The surface this nanobody covers on its target, an RNA binding protein from Thermoprotei, is an exposed strand edge and the loops beside it. It offers free backbone groups and several aliphatic side chains, with an acidic residue toward one end and a basic residue toward the other.

Target sequence: MLRRIGIAHHYTNLKNLVVKLSTVPPLYIPVYTYSMKRVGTIYDVIGRVDSPYGLVRPVSIDQSLLGQSIYVKESDVAKRGRRK

Starting nanobody: EVQLVESGGGLVQPGGSLRLSCAASGRTSDIAATAWYRQAPGKGRELVAGILILGRTGYADSVKGRFTISRDNAKNTLYLQMNSLRPEDTAVYYCAAASFFRMSEIPERPEDYDYWGQGTLVTVSS

Here is the predicted structure of the unmutated complex.
């Protein structure tokens, strides 16, 4: 089961994907498209309280992702072995 | 925009305890991270403890196990519980807040914080 976290916004100069977040997920979990294609791993959240952005290390550069919704698996959110 | 007011400082003997409070007012919904800093005479400000909006905390090594940062969102108040106080904890303690944050780490530099209180003096002396 997938939970939507936001929309793929752009890639940084260092080729990381920026996701404009509607929901802040745990760090260091995988993120996906609606069709369950692995996009990458979220490694940070930055910004202001009302405008957070997720930073994703992508598995590959895919410009077609921009504007698409990005998801996490509910099972990965529920896990308690996340980094301290 | 955001105003921060510290209270709870004072004179305490070594081994004693104090609880500092920092009341926030104004546009408090903009706050993404808060921290306590301290400044001893002749020294720069140093980070004591910080807390991010989602609850992650961090502490300076010199205070771990003795100090606890917490916050009451309903009261817009940040706390620092200080136990087992020592003379080297003597300093002016400042509350600080930032409107921009990184979830992966507590901001450590004073320049990372946008709002500052006026400070409250803690003196640990026999």
């Amino acid at each position: 089961m997938l939970r939507r976290i936001g929309i793929a916004h752009h890639y940084t100069n260092l080729k990381n994907l920026v996701v404009k977040l509607s929901t802040v997920p745990p760090l260091y979990i995988p993120v996906y498209t609606y069709s369950m294609k692995r996009v990458g791993t979220i490694y940070d959240v930055i910004g202001r309280v009302d405008s957070p952005y997720g930073l994703v290390r992508p598995v590959s550069i895919d410009q077609s992702l921009l504007g698409q919704s990005i998801y996490v698996k509910e099972s990965d959110v529920a896990k308690r072995g996340r980094r301290k | 925009e955001v105003q921060l007011v510290e209270s709870g400082g004072g004179l305490v003997q070594p081994g004693g305890s104090l609880r500092l409070s920092c009341a926030a007012s104004g546009r408090t919904s903009d706050i993404a991270a808060t921290a306590w800093y301290r400044q001893a005479p002749g020294k720069g400000r140093e980070l004591v403890a910080g807390i991010l909006i989602l609850g992650r905390t961090g502490y300076a090594d010199s205070v771990k196990g003795r100090f606890t940062i917490s916050r009451d969102n309903a009261k817009n108040t940040l706390y620092l519980q200080m136990n087992s106080l020592r003379p080297e904890d003597t300093a002016v303690y400042y509350c600080a807040a930032a409107s921009f944050f990184r979830m992966s780490e507590i901001p450590e530099r004073p320049e990372d914080y946008d709002y500052w209180g006026q400070g409250t003096l803690v003196t640990v002396s026999s």

Numbering runs sequentially along each chain and follows no antibody scheme. All structures and outcomes here come from computation, not from experiment.

At the start, the binder's CDR3 lies along the target strand from Asp44 to Arg48. Binder Phe101 and Met103 make backbone-to-backbone hydrogen bonds with target Gly47 and Val45, respectively, while Ile53 in CDR2 rests on target Val49. Each trial edits the parent sequence, meaning the best binder so far, and is judged against it.

Trial 1 is D30P/R56Q/M103L. Asp30 in CDR1 grazes target Val49, Arg56 in CDR2 has no lasting contact, and Met103 packs against target Val24, Leu27 and Val45. The edits leave the nanobody a weaker predicted binder and are dropped. The variant has no reliable placement on the target, and the blame cannot be divided among the edits.

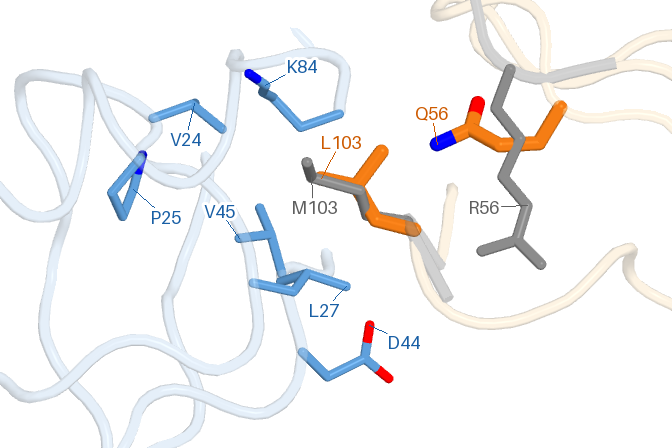
M103L and R56Q near target Val24, Leu27, Asp44 and Val45, with old side chains in gray, new ones in orange and target residues in blue. These views use one predicted model apiece and draw its polar contacts as dashes; a bond that most other predictions lack is treated as absent in the text.

Trial 2 is F100Y/M103L/E108T, all in CDR3. Phe100 lies on target Ile46 and Gly47, Met103 occupies the aliphatic patch, and Glu108 has no steady partner. With these edits, the computed verdict for binding is improvement, and the variant becomes the parent sequence. Tyr100 packs against target Gly47 alone. Leu103 loses target Val24 but keeps Leu27, Val45 and the backbone bonds. Thr108 still has no partner, and binder Ser104 now also packs against target Asp44. No single edit can take the credit, though leucine is evidently acceptable at 103.

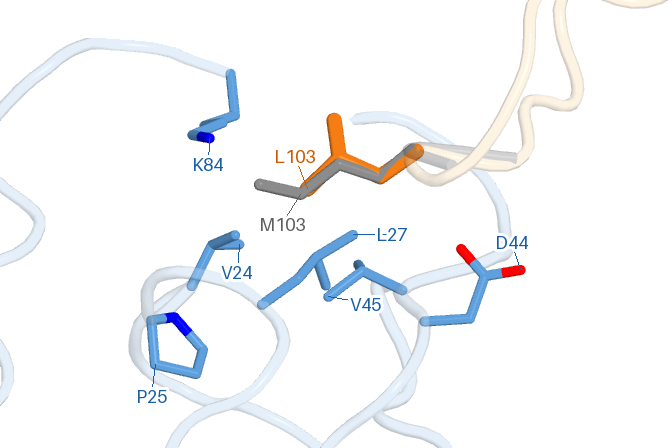
M103L beside target Val24, Leu27, Asp44 and Val45.

Trial 3 is D30S, at the aspartate that skims target Val49. The edit is predicted to be binding-neutral and is not kept. Ser30 makes the same faint contact, suggesting that the charge matters little at this rim position.

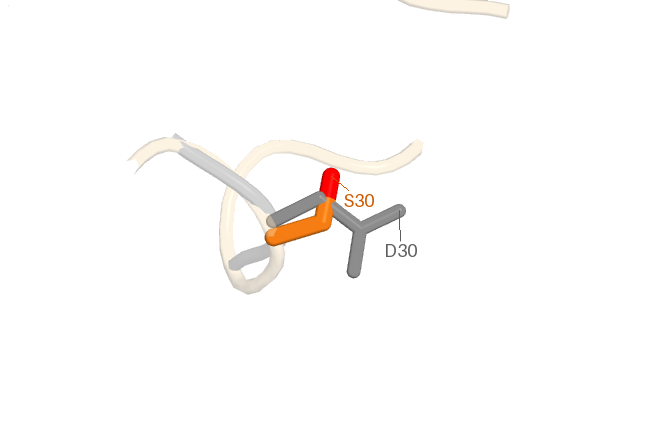
D30S, with no target residue near enough to be drawn.

Trial 4 is S99Q/Y100N/R102Y. In CDR3, Ser99 hydrogen-bonds to target Arg48, Tyr100 covers target Gly47, and Arg102 lies against target Ile46 while forming a salt bridge with Asp44. The edits leave a far weaker binder in the prediction, so the parent sequence stands. No dependable complex emerges. Losing a ring and a charge pair together is a plausible cause.

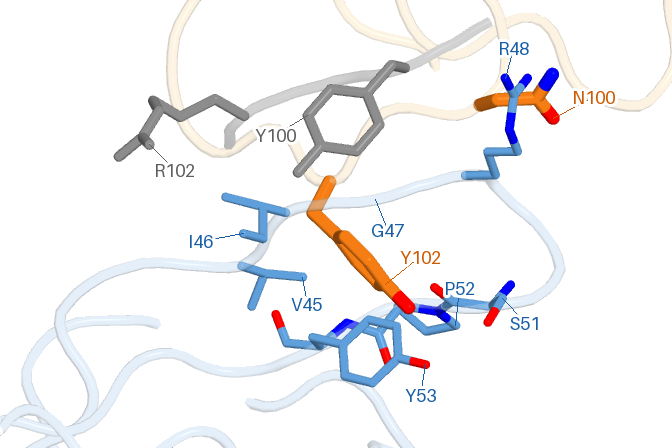
R102Y and Y100N, laid onto the parent's pose, near target Ile46, Gly47, Arg48 and Tyr53.

Trial 5 is L54F, in CDR2, where the leucine only brushes target Lys84. When it is introduced, the modelled verdict is improvement, and the edit joins the parent sequence. Phe54 lightly touches target Val24, and binder Phe101 gains packing against target Ile46. The larger ring may help seat CDR3, although its own slight contact hardly explains the gain.

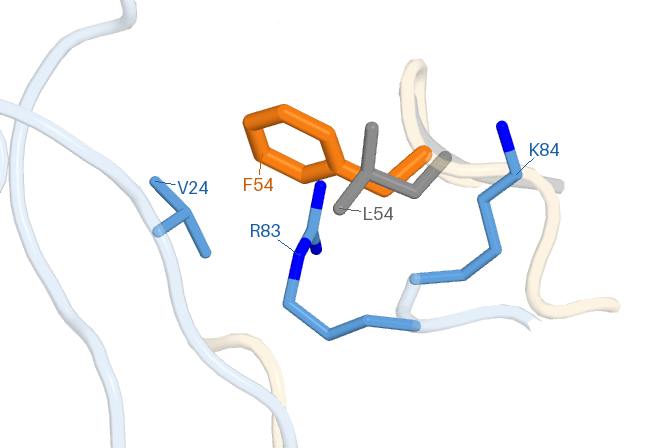
L54F with target Val24, Arg83 and Lys84.

Trial 6 is F54D/F101A/L103V. Phe54 grazes target Val24, Phe101 spans target Val45 through Arg48, and Leu103 sits on target Leu27 and Val45. The combination is a large predicted loss for binding and is discarded. The nanobody finds no convincing position, probably because all three edits remove hydrophobic surface.

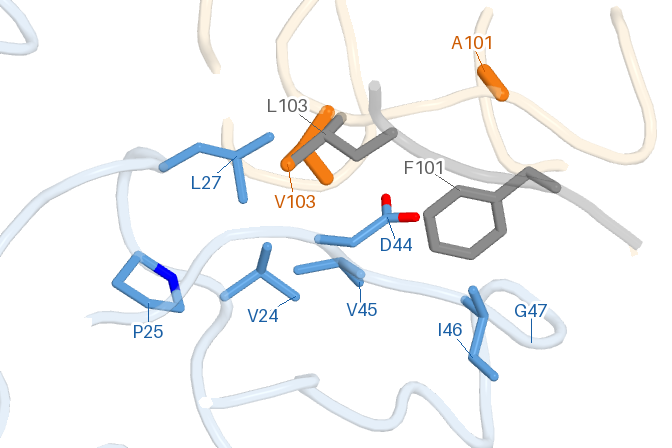
L103V and F101A against target Leu27 and the strand from Asp44 to Gly47.

Trial 7 is S99Y/F101L/L103I. Ser99 bonds to target Arg48, Phe101 runs along the target strand, and Leu103 meets target Leu27 and Val45. These edits leave the nanobody a much weaker binder by computation, and none is retained. Its placement is uncertain. Positions 101 and 103 stay hydrophobic, so shape may matter there, but the bulky Tyr99 could equally be responsible.

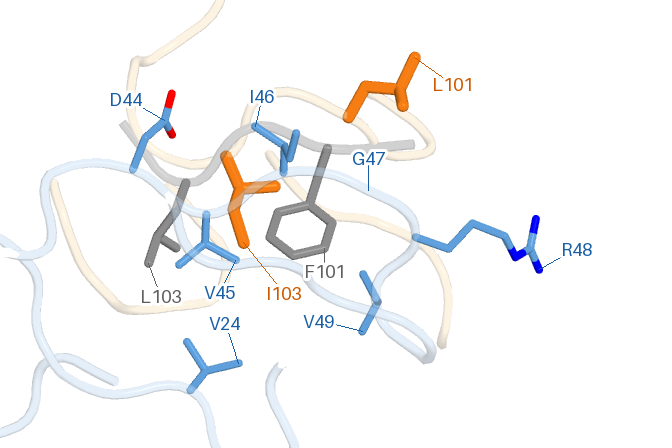
L103I and F101L near target Val24 and Asp44 through Val49.

Trial 8 is L103F alone. Besides packing against target Leu27 and Val45, the leucine hydrogen-bonds through its backbone to target Asp44 and Val45. With this edit, the predicted verdict is severe impairment, and leucine stays. Phe103 keeps all those contacts and adds target Val24, so the contacts do not explain the result. A rigid ring may fit poorly where a slimmer aliphatic chain lies comfortably.

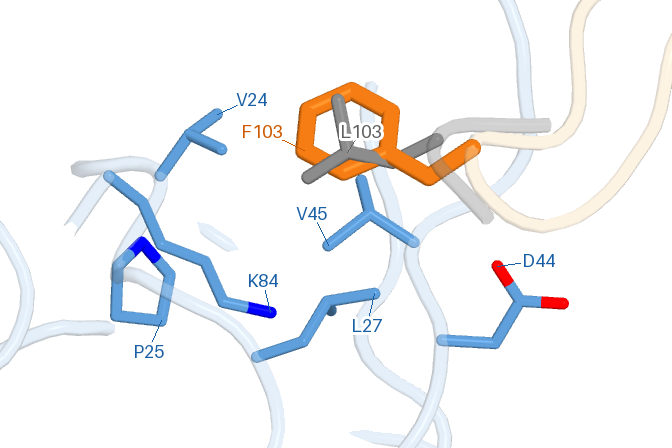
L103F among target Val24, Pro25, Leu27 and Val45.

Trial 9 is Y100F/F101M/R102L. Tyr100 and Phe101 both lie against target Gly47, and Arg102 pairs with target Asp44. The set is a heavy loss for modelled binding and is not carried forward. No trustworthy pose results. Removing the ring at 101 or the charge at 102 seems likelier to matter than removing a hydroxyl at 100.

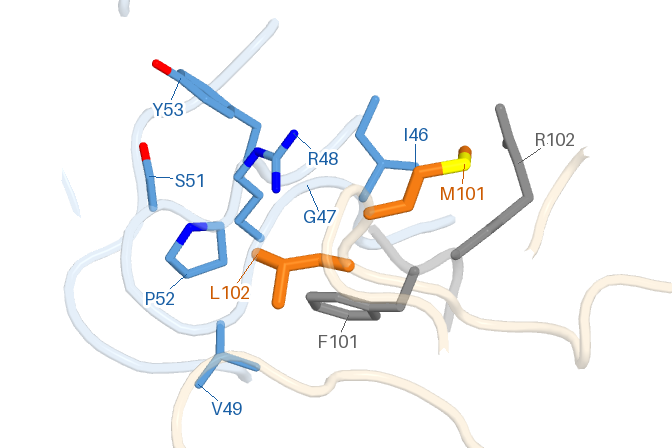
R102L and F101M, superimposed on the parent's pose, near target Ile46, Gly47, Arg48 and Val49.

Trial 10 is D30M/F54Q/R102N. Asp30 and Phe54 just reach target Val49 and Val24, respectively, while Arg102 engages target Asp44 and Ile46. The edits leave a binder expected to be far weaker, and the parent sequence is unchanged. The new contacts cannot be read reliably. Asparagine is short and neutral and cannot keep the salt bridge, though losing the ring at 54 may also contribute.

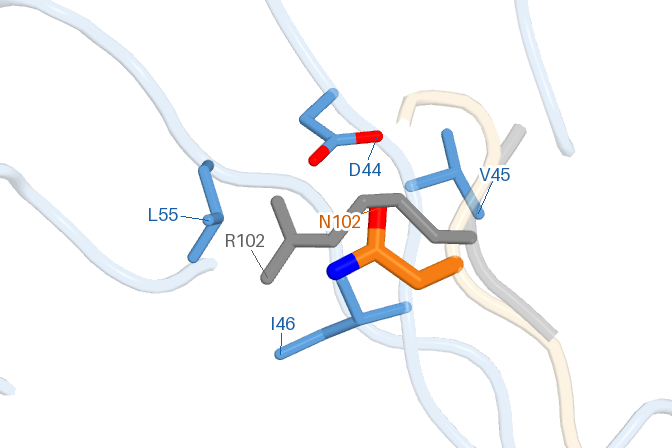
R102N with target Asp44, Val45, Ile46 and Leu55.

Trial 11 is F54T/Y100R/L103D. The old side chains meet nonpolar parts of the target: Val24, Gly47 and the Leu27 and Val45 pair, in that order. Here the computed verdict is strong impairment, and the edits are rejected. The variant lacks a settled binding mode. Burying charged groups against nonpolar surface is costly, which offers a likely reason.

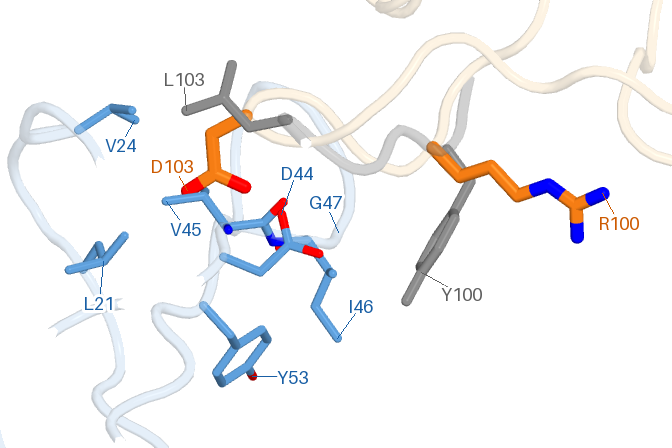
L103D and Y100R, placed on the parent's pose, near target Val24, Val45, Ile46 and Gly47.

Trial 12 is Y100F, at the ring covering target Gly47. The edit is binding-neutral in the prediction, so tyrosine remains. Phe100 contacts both Ile46 and Gly47 on the target, and the hydroxyl appears dispensable.

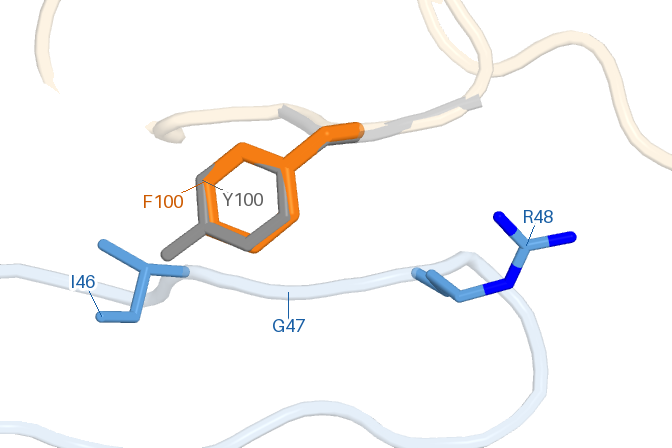
Y100F over target Ile46, Gly47 and Arg48.

Trial 13 is L103T, at the leucine resting on target Leu27 and Val45. It leaves the nanobody a far weaker predicted binder and is set aside. No credible complex forms. Threonine is shorter, polar and branched close to the backbone, so it probably covers this patch poorly. Together with L103F, this points to narrow requirements for size and character.

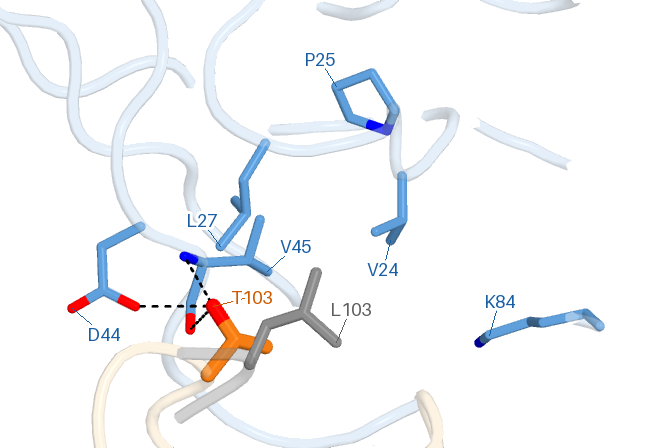
L103T facing target Val24, Leu27, Asp44 and Val45.

Trial 14 is Y100D, replacing the tyrosine on target Gly47. If it is introduced, the expected verdict is major impairment, so the parent sequence holds. The bound position becomes unclear. Glycine leaves the target backbone exposed for a flat ring to lie on, a role that a small charged side chain is unlikely to fill.

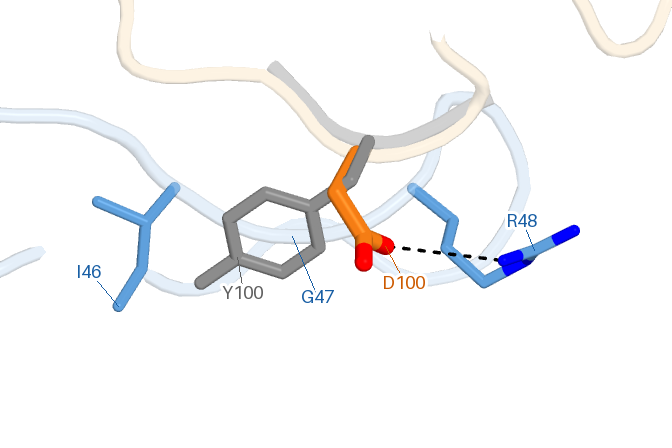
Y100D beside target Ile46, Gly47 and Arg48.

Trial 15 is A32L, in CDR1, where alanine makes glancing contact with target Val49. The edit is a large loss for computed binding and is dropped. There is no reliable pose to show why. Leucine may crowd either the target or the binder's own neighbouring loops.

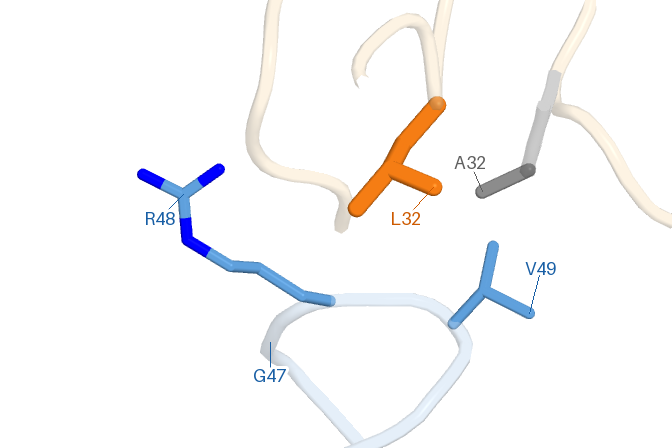
A32L near target Gly47, Arg48 and Val49.

Trial 16 is D30S/S99L/Y100F. Asp30 skims target Val49, Ser99 hydrogen-bonds to target Arg48, and Tyr100 lies on target Gly47. The edits leave a stronger predicted binder, which becomes the parent sequence. Ser30 stays marginal, Phe100 covers target Ile46 and Gly47, and Leu99 trades the hydrogen bond for packing against target Arg48. Because D30S and Y100F are each neutral alone, S99L is the likeliest source of the gain, perhaps by covering the aliphatic stem of the arginine.

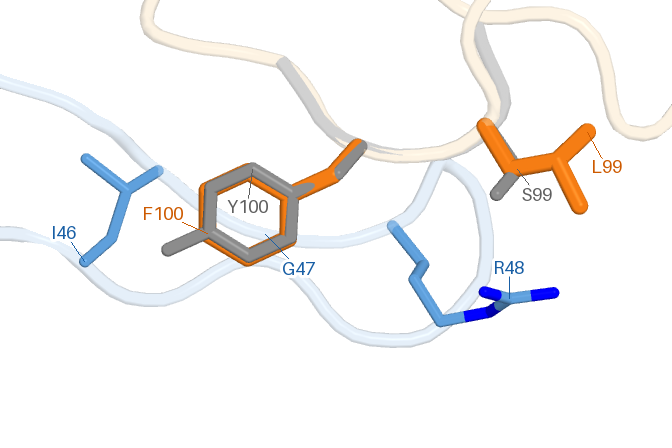
Y100F and S99L with target Ile46, Gly47 and Arg48.

The best variant of the series is that of trial 16, which differs from the start by D30S/L54F/S99L/M103L/E108T. It is predicted to bind far better than the starting nanobody, through a well-defined interface in which binder Phe54 now packs against target Val24.

Final sequence: EVQLVESGGGLVQPGGSLRLSCAASGRTSSIAATAWYRQAPGKGRELVAGILIFGRTGYADSVKGRFTISRDNAKNTLYLQMNSLRPEDTAVYYCAAALFFRLSEIPTRPEDYDYWGQGTLVTVSS

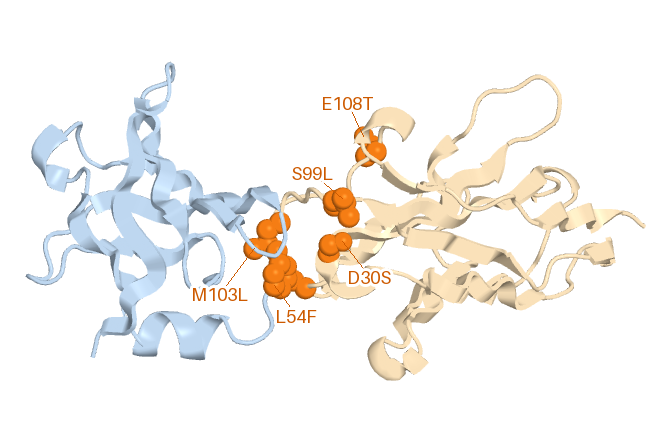
The whole final complex, with the target in pale blue, the binder in pale orange and side chains that differ from the start as orange spheres.

For this target, the predictions favor a CDR3 whose residues 99 to 104 follow the exposed strand, with the backbones of 101 and 103 bonded to target Gly47 and Val45. They favor leucine at 99 against target Arg48, either phenylalanine or tyrosine at 100 over target Gly47, and leucine at 103 on target Leu27 and Val45. Phenylalanine at 54 in CDR2 adds support near target Val24.

The better-ranked binders also keep Phe101 along the strand, with Arg102 and Ser104 as polar partners for target Asp44. That evidence is less direct, since 101 and 102 are changed only alongside other edits and 104 is never varied. Position 30 accepts aspartate or serine. The predictions argue against aspartate at 100, phenylalanine or threonine at 103, leucine in place of the small Ala32, and combinations that remove the ring at 101 or the salt bridge at 102.